Q: The target is ureidoglycolate hydrolase from Gammaproteobacteria.

Target sequence: MPRTLTRRALPIEPLSADSFKPFGDVIEACGNAMTINQGRCHKFNDLTHIQTDAEGEVAIHIYHTQAIQKPYCIDLLERHPMGSQAFMPLEKQPFLIVVAPDNNQEPDFNNIRCFATDGSQGINYYPGTWHHPLLSMGSGISYLVIDRKGPGQNCDEVLIPEHLSLTVGAQL

Starting minibinder sequence: NRLEVLKSMLKTFLGTFSTWLSRFGASSVADLDVSALSESDARNLQRYQKITKWFVEEIEKEEKKQQ

Backbone model:
């Protein structure tokens, strides 16, 4: 019989390019911009790069999600080893991003992190970044999603052992 | 139970915010010399404040639904 399972709140930190760097890029209109179109446009260059393998193609999707309504147990992480996966919210509503570093082809369960954004930022997971599906905090929210389409195994899933799982919106 | 989830997430987030403020010897934003922050730290302060504001407003909306 395992020891008494203690579910703890996953700490929530603000999303920033510096803090997210091991996991991917942050897509946001901040920092240096080029002024183009005779002053009518400010261009924020090179925020991220969409990656695929040699047989992959870039595809665009729209995801419609619903807000979390109860404490949510982080029980599964996934990764896409053959390409990046970008998410840009189509409306300014907050969401949570749950990721973990890699440890020998499995998630580093001791270093799961949760980031929050007000919805003015998108992300692009590097190929192979362990992540949970995005957790919408407001009303239903849509995302522009850009990822790899092609042959091969591009989705690895790992169940988190119950004694190591964390919650978002913890009780107690 | 959405109200309870929001309150719990705000509590966790404010704990992170408090730890971050303590790096500057501050116990609240009122104690912080905003003009002395680097551009990066000033942006990070704005992120904390925007997310905190959203939680507070969303909790207020949810409380009204339950009246």
């Amino acid at each position: 019989m395992p020891r008494t399972l203690t579910r703890r709140a996953l700490p929530i930190e603000p999303l920033s390019a510096d803090s997210f760097k091991p996991f991917g890029d942050v897509i946001e209109a901040c920092g240096n911009a080029m002024t183009i179109n005779q002053g009518r446009c400010h261009k924020f260059n090179d925020l991220t790069h969409i990656q695929t393998d040699a047989e992959g193609e870039v595809a665009i999707h729209i995801y419609h999600t619903q807000a979390i309504q109860k404490p949510y147990c982080i029980d599964l992480l996934e990764r896409h080893p053959m390409g990046s996966q970008a998410f840009m919210p189509l409306e300014k509503q907050p969401f949570l991003i749950v990721v973990a570093p890699d440890n020998n082809q499995e998630p580093d369960f001791n270093n799961i992190r949760c980031f929050a954004t007000d919805g003015s930022q998108g992300i692009n997971y590097y190929p192979g970044t362990w992540h949970h599906p995005l957790l919408s905090m407001g009303s239903g929210i849509s995302y522009l999603v850009i990822d790899r389409k092609g042959p091969g195994q591009n989705c690895d899933e790992v169940l988190i052992p119950e004694h190591l799982s964390l919650t978002v919106g913890a009780q107690l | 139970n959405r109200l309870e989830v929001l309150k719990s997430m705000l509590k966790t987030f404010l704990g992170t915010f408090s730890t971050w403020l303590s790096r500057f010897g501050a116990s609240s934003v009122a104690d912080l010399d905003v003009s002395a922050l680097s551009e990066s730290d000033a942006r990070n302060l704005q992120r904390y404040q925007k997310i905190t504001k959203w939680f507070v407003e969303e909790i207020e909306k949810e409380e009204k639904k339950q009246q």

A: All structures and binding effects described here, however plausible, are predictions rather than measurements.

Q: What does F13M do in the binder's first helix?

A: It ranks lower than the starting design. Phenylalanine rests against target I12 and P14, whereas methionine keeps only I12. New contacts from binder S8 and K11 to the target's tail apparently do not compensate.

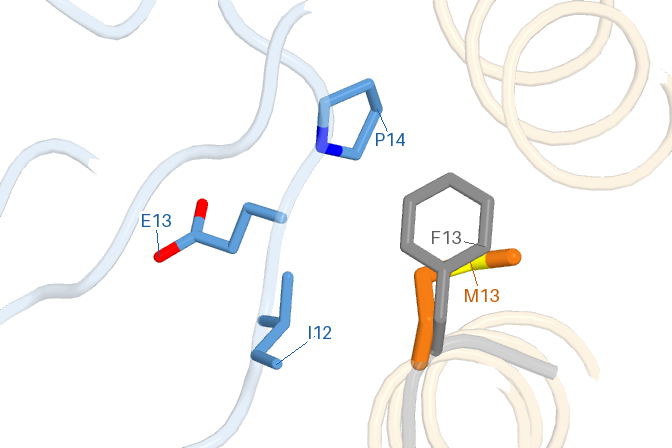
F13M beside target I12, E13 and P14, with the old side chain gray, the new one orange and target residues blue. The close-ups each come from a single predicted structure, whose polar contacts are dashed; the text counts only contacts that most of the models share.

Q: And F13E, at the same position?

A: Predicted affinity is far lower. Glutamate cannot be placed reliably, so its contacts are unknown, but a charge probably suits the nonpolar patch at target I12 and P14 poorly.

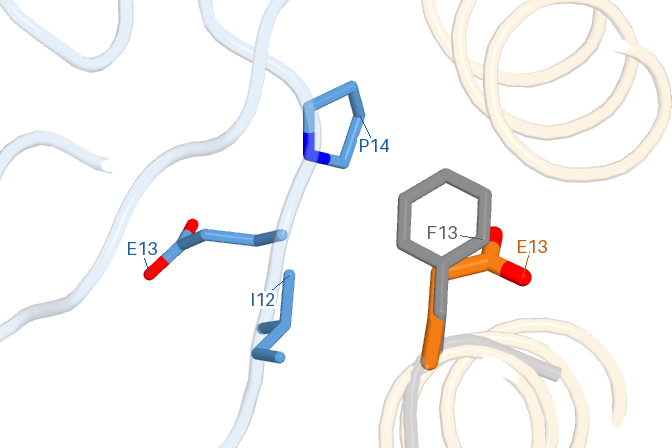
F13E with target I12, E13 and P14.

Q: How does R47Y fare in the second helix?

A: The predicted effect is negative. Arginine forms a salt bridge with target E28 and a hydrogen bond to the backbone of target L15. Tyrosine hydrogen-bonds to E28 but gives up the charge pairing and the backbone bond, which likely explains the drop.

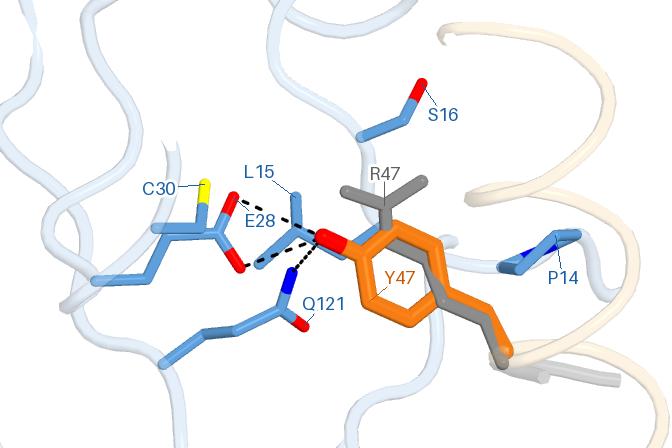
R47Y among target L15, S16, E28 and their neighbors.

Q: What about Y48L, next door?

A: This candidate ranks lower. Both side chains touch target P14, but surrounding contacts shift, and binder I51 loses that proline. A flat aromatic ring may fit against proline better than a branched chain does.

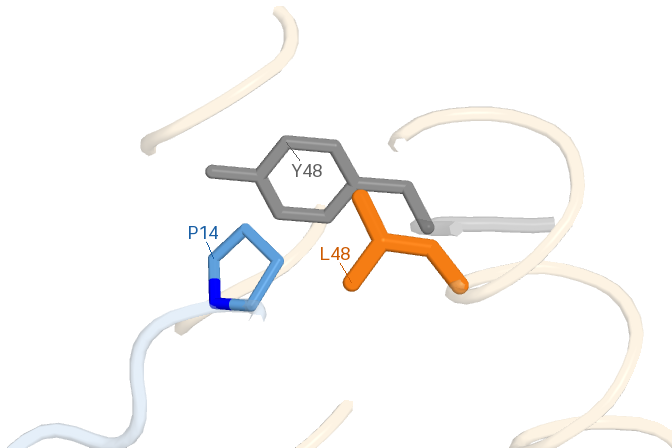
Y48L beside target P14.

Q: What happens with N44I, also in the second helix?

A: It ranks higher and becomes the current lead. The contacts do not explain why: asparagine only grazes target P14, and isoleucine has no consistent partner on the target.

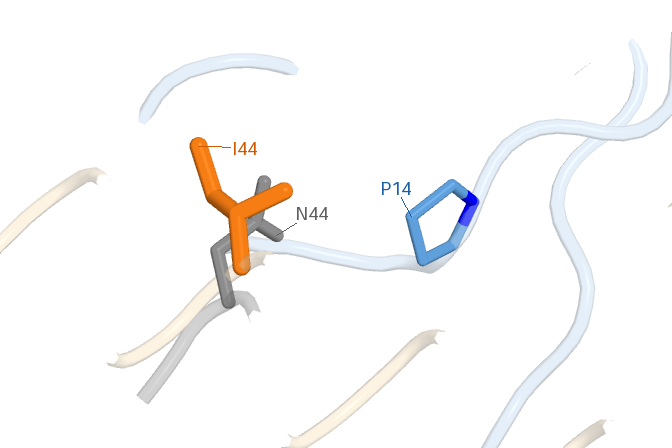
N44I with target P14.

Q: With N44I carried forward, what does T12N do in the first helix?

A: Predicted affinity is far higher, making N44I+T12N the current lead. Threonine hydrogen-bonds to the backbone of target A170. Asparagine bonds instead to the backbone of target L10 and I12, while still lying against P11 and I12. Its amide can both donate and accept hydrogen bonds, which plausibly matches this exposed stretch of backbone.

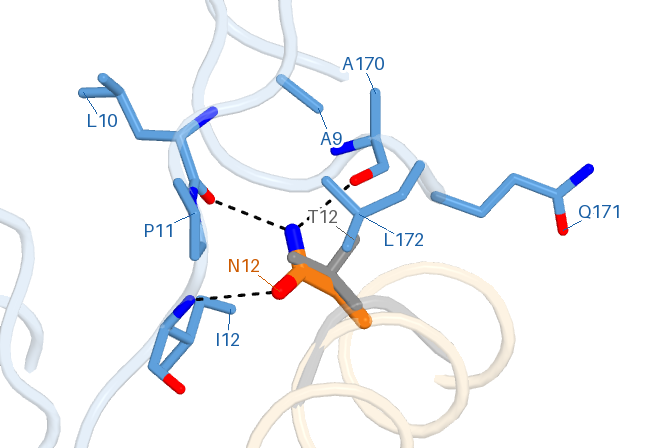
T12N with target A9 through I12 and A170 through L172.

Q: How does F13L compare with that lead?

A: It ranks far lower. Like methionine, leucine holds on to target I12 but loses P14. Being hydrophobic seems insufficient here, and the ring's shape may be what lets phenylalanine span both residues.

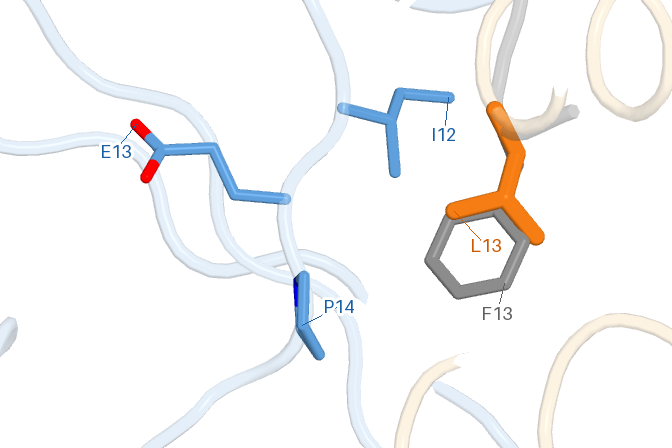
F13L beside target I12, E13 and P14.

Q: What is the effect of S8M, in the first helix?

A: The predicted effect is negative. Serine sits against target G169, while methionine meets A170 instead. A small side chain may fit more comfortably this close to the target's tail.

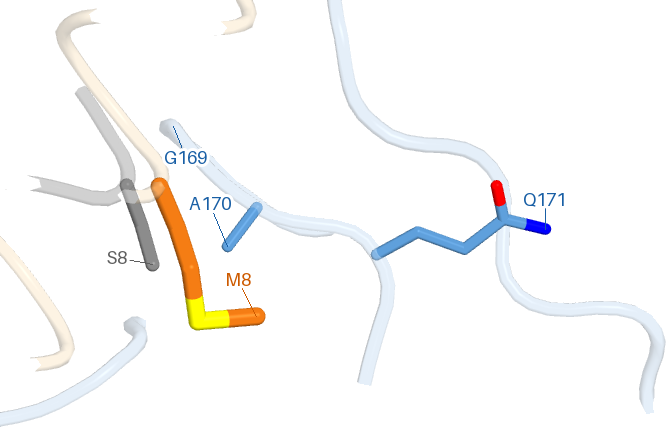
S8M near target G169, A170 and Q171.

Q: And T16I, farther along that helix?

A: This candidate has far lower predicted affinity. Threonine touches target I12 and E13 and hydrogen-bonds to the I12 backbone. Isoleucine contacts target P11 and E13 but has no hydroxyl, so the missing bond is the likely cost.

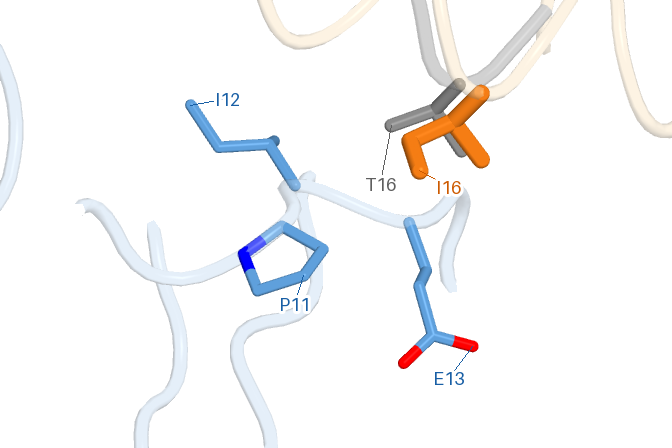
T16I with target P11, I12 and E13.

Q: Where does I51V, in the second helix, rank?

A: Lower than the current lead. Isoleucine reaches target P14, A116, T117 and D118. Valine, a carbon shorter, retains only T117 and D118, suggesting that it underfills the site.

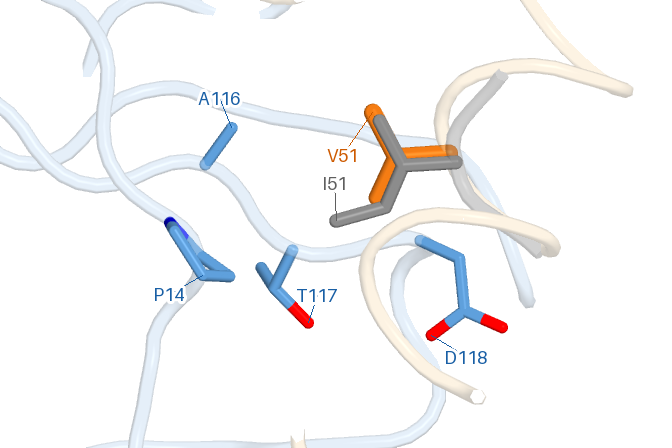
I51V among target P14, A116, T117 and D118.

Q: What does Y48A do?

A: Predicted affinity is lower. Alanine hardly reaches target P14, which tyrosine covers, and binder I51 loses that contact too. Binder I44 picks up target P14 and S16, but apparently cannot replace the ring.

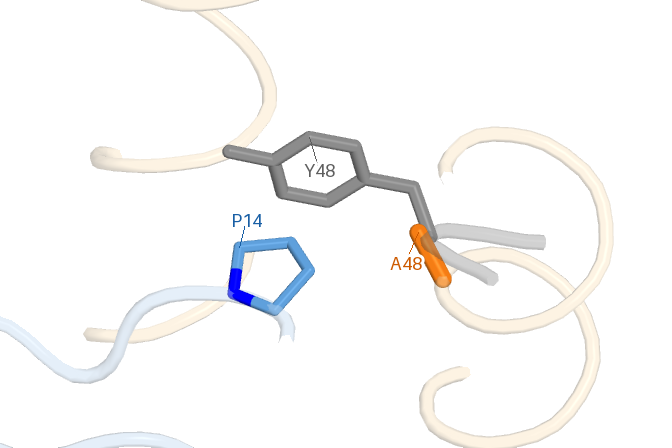
Y48A beside target P14.

Q: How about M9F, in the first helix?

A: It ranks lower. In the current lead, methionine touches target I12 and M137. Phenylalanine keeps both and adds target I68, L96, V168 and G169, yet binder K50 loses target D118 and binder I51 loses target P14. The rigid ring may disturb how the second helix sits.

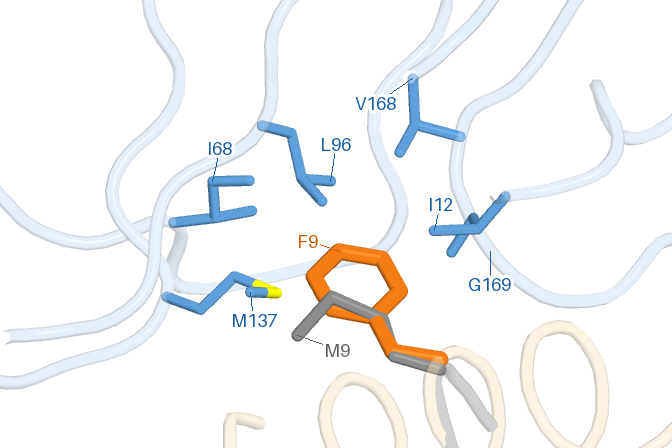
M9F among target I12, I68, L96, M137, V168 and G169.

Q: What happens with N12D?

A: The predicted effect is strongly negative. Aspartate only skims target A9, L10 and I12, and asparagine's backbone bonds are gone. Although similar in shape, it is charged and its side chain cannot donate a hydrogen bond, which points to the amide as the important feature.

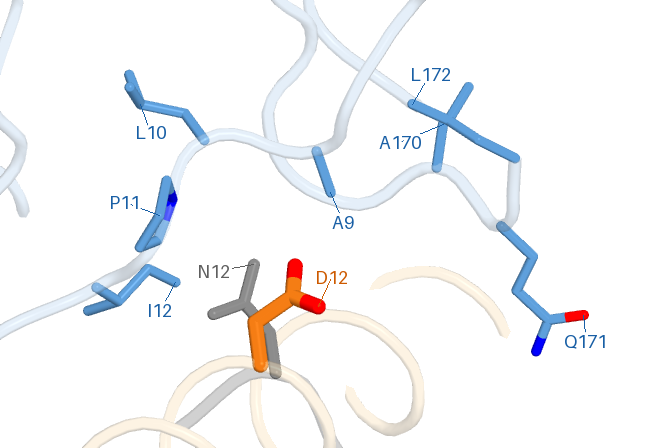
N12D with target A9 through I12 and A170 through L172.

Q: And N12R?

A: That ranks far lower. Arginine lies against target A9, I12 and L172 without making the backbone bonds. It has hydrogen-bond donors, but probably on too long a side chain to use them here.

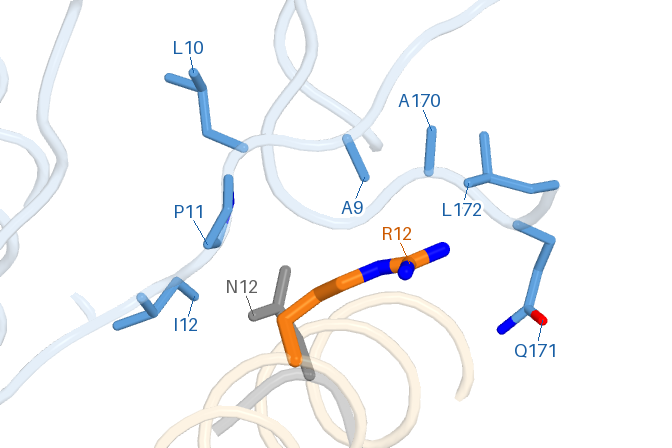
N12R with target A9 through I12 and A170 through L172.

Q: What does the substitution L6A do in the first helix?

A: It lowers predicted affinity. Leucine only brushes target M137, and alanine makes no lasting contact. Elsewhere, binder R2 loses its bond to the M137 backbone and binder R47 its salt bridge with target D118, so leucine may support the interface indirectly.

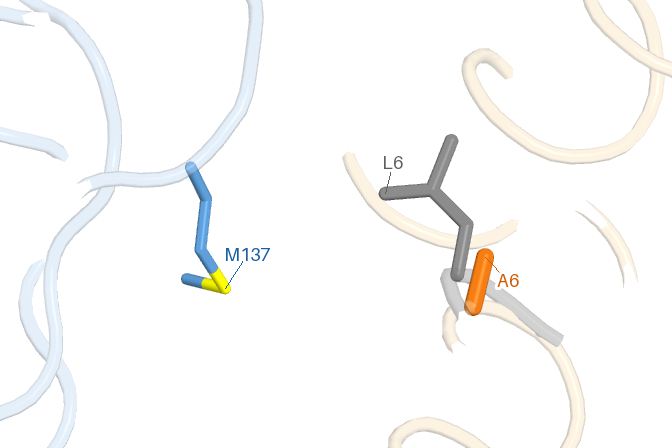
L6A near target M137.

Q: How does I51A fare?

A: It ranks far lower. Alanine keeps none of isoleucine's contacts with target P14 and A116 through D118, and binder R47, K50 and W54 also lose contacts. Alongside valine's smaller drop, this suggests that the cost grows as the side chain shrinks.

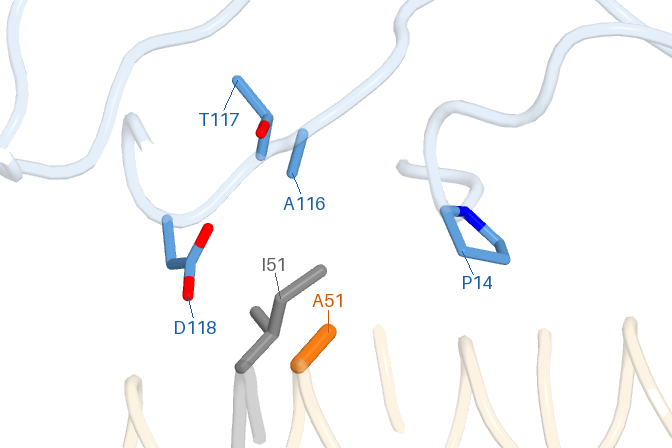
I51A among target P14, A116, T117 and D118.

Q: What about S8W?

A: Its predicted effect is negative. Tryptophan keeps serine's contact with target G169 and adds Q171, so the contacts alone do not account for the result. As with methionine, bulk may be unwelcome here.

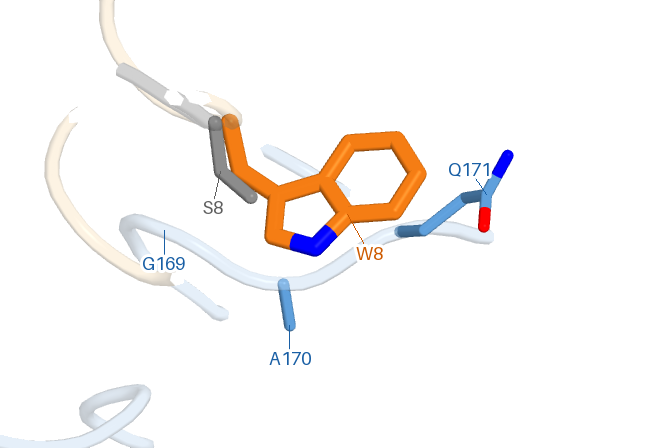
S8W near target G169, A170 and Q171.

Q: Which candidate ranks highest overall?

A: The one carrying T12N+N44I, which ranks far higher than the start and has a confidently predicted interface.

Its sequence: NRLEVLKSMLKNFLGTFSTWLSRFGASSVADLDVSALSESDARILQRYQKITKWFVEEIEKEEKKQQ

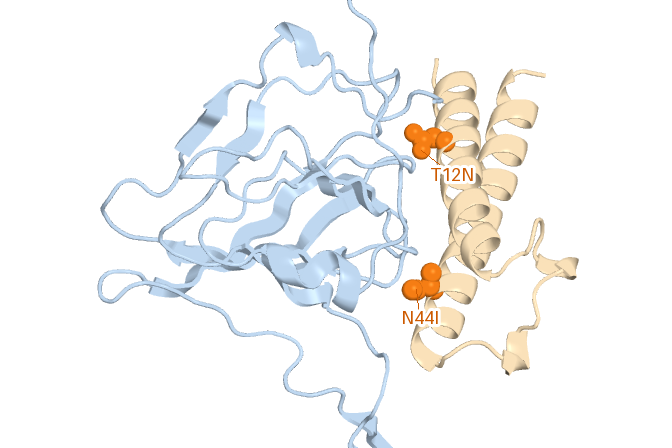
The whole final complex, with the target pale blue, the binder pale orange and the side chains from T12N+N44I as orange spheres.

Q: So what does this target want from a binder?

A: The predictions favor short polar side chains that bond to the target's backbone, surrounded by well-fitted hydrophobic ones. On the first helix, that means the amide of binder N12 at target L10 and I12, and the hydroxyl of binder T16 at target I12. Around them, the binder does best with aromatic F13, flexible M9, small S8 and leucine at position 6.

On the second helix, they favor binder Y48 against target P14, binder I51 filling the space by target A116, and positively charged binder R47 paired with target E28 and D118. Isoleucine is preferred to asparagine at binder position 44, for unclear reasons.

They disfavor a charge at binder position 12, losing the ring at 13 or 48, removing the hydroxyl at 16, shrinking 6 or 51, and adding bulk at 8 or 9, even when the larger side chain touches more of the target.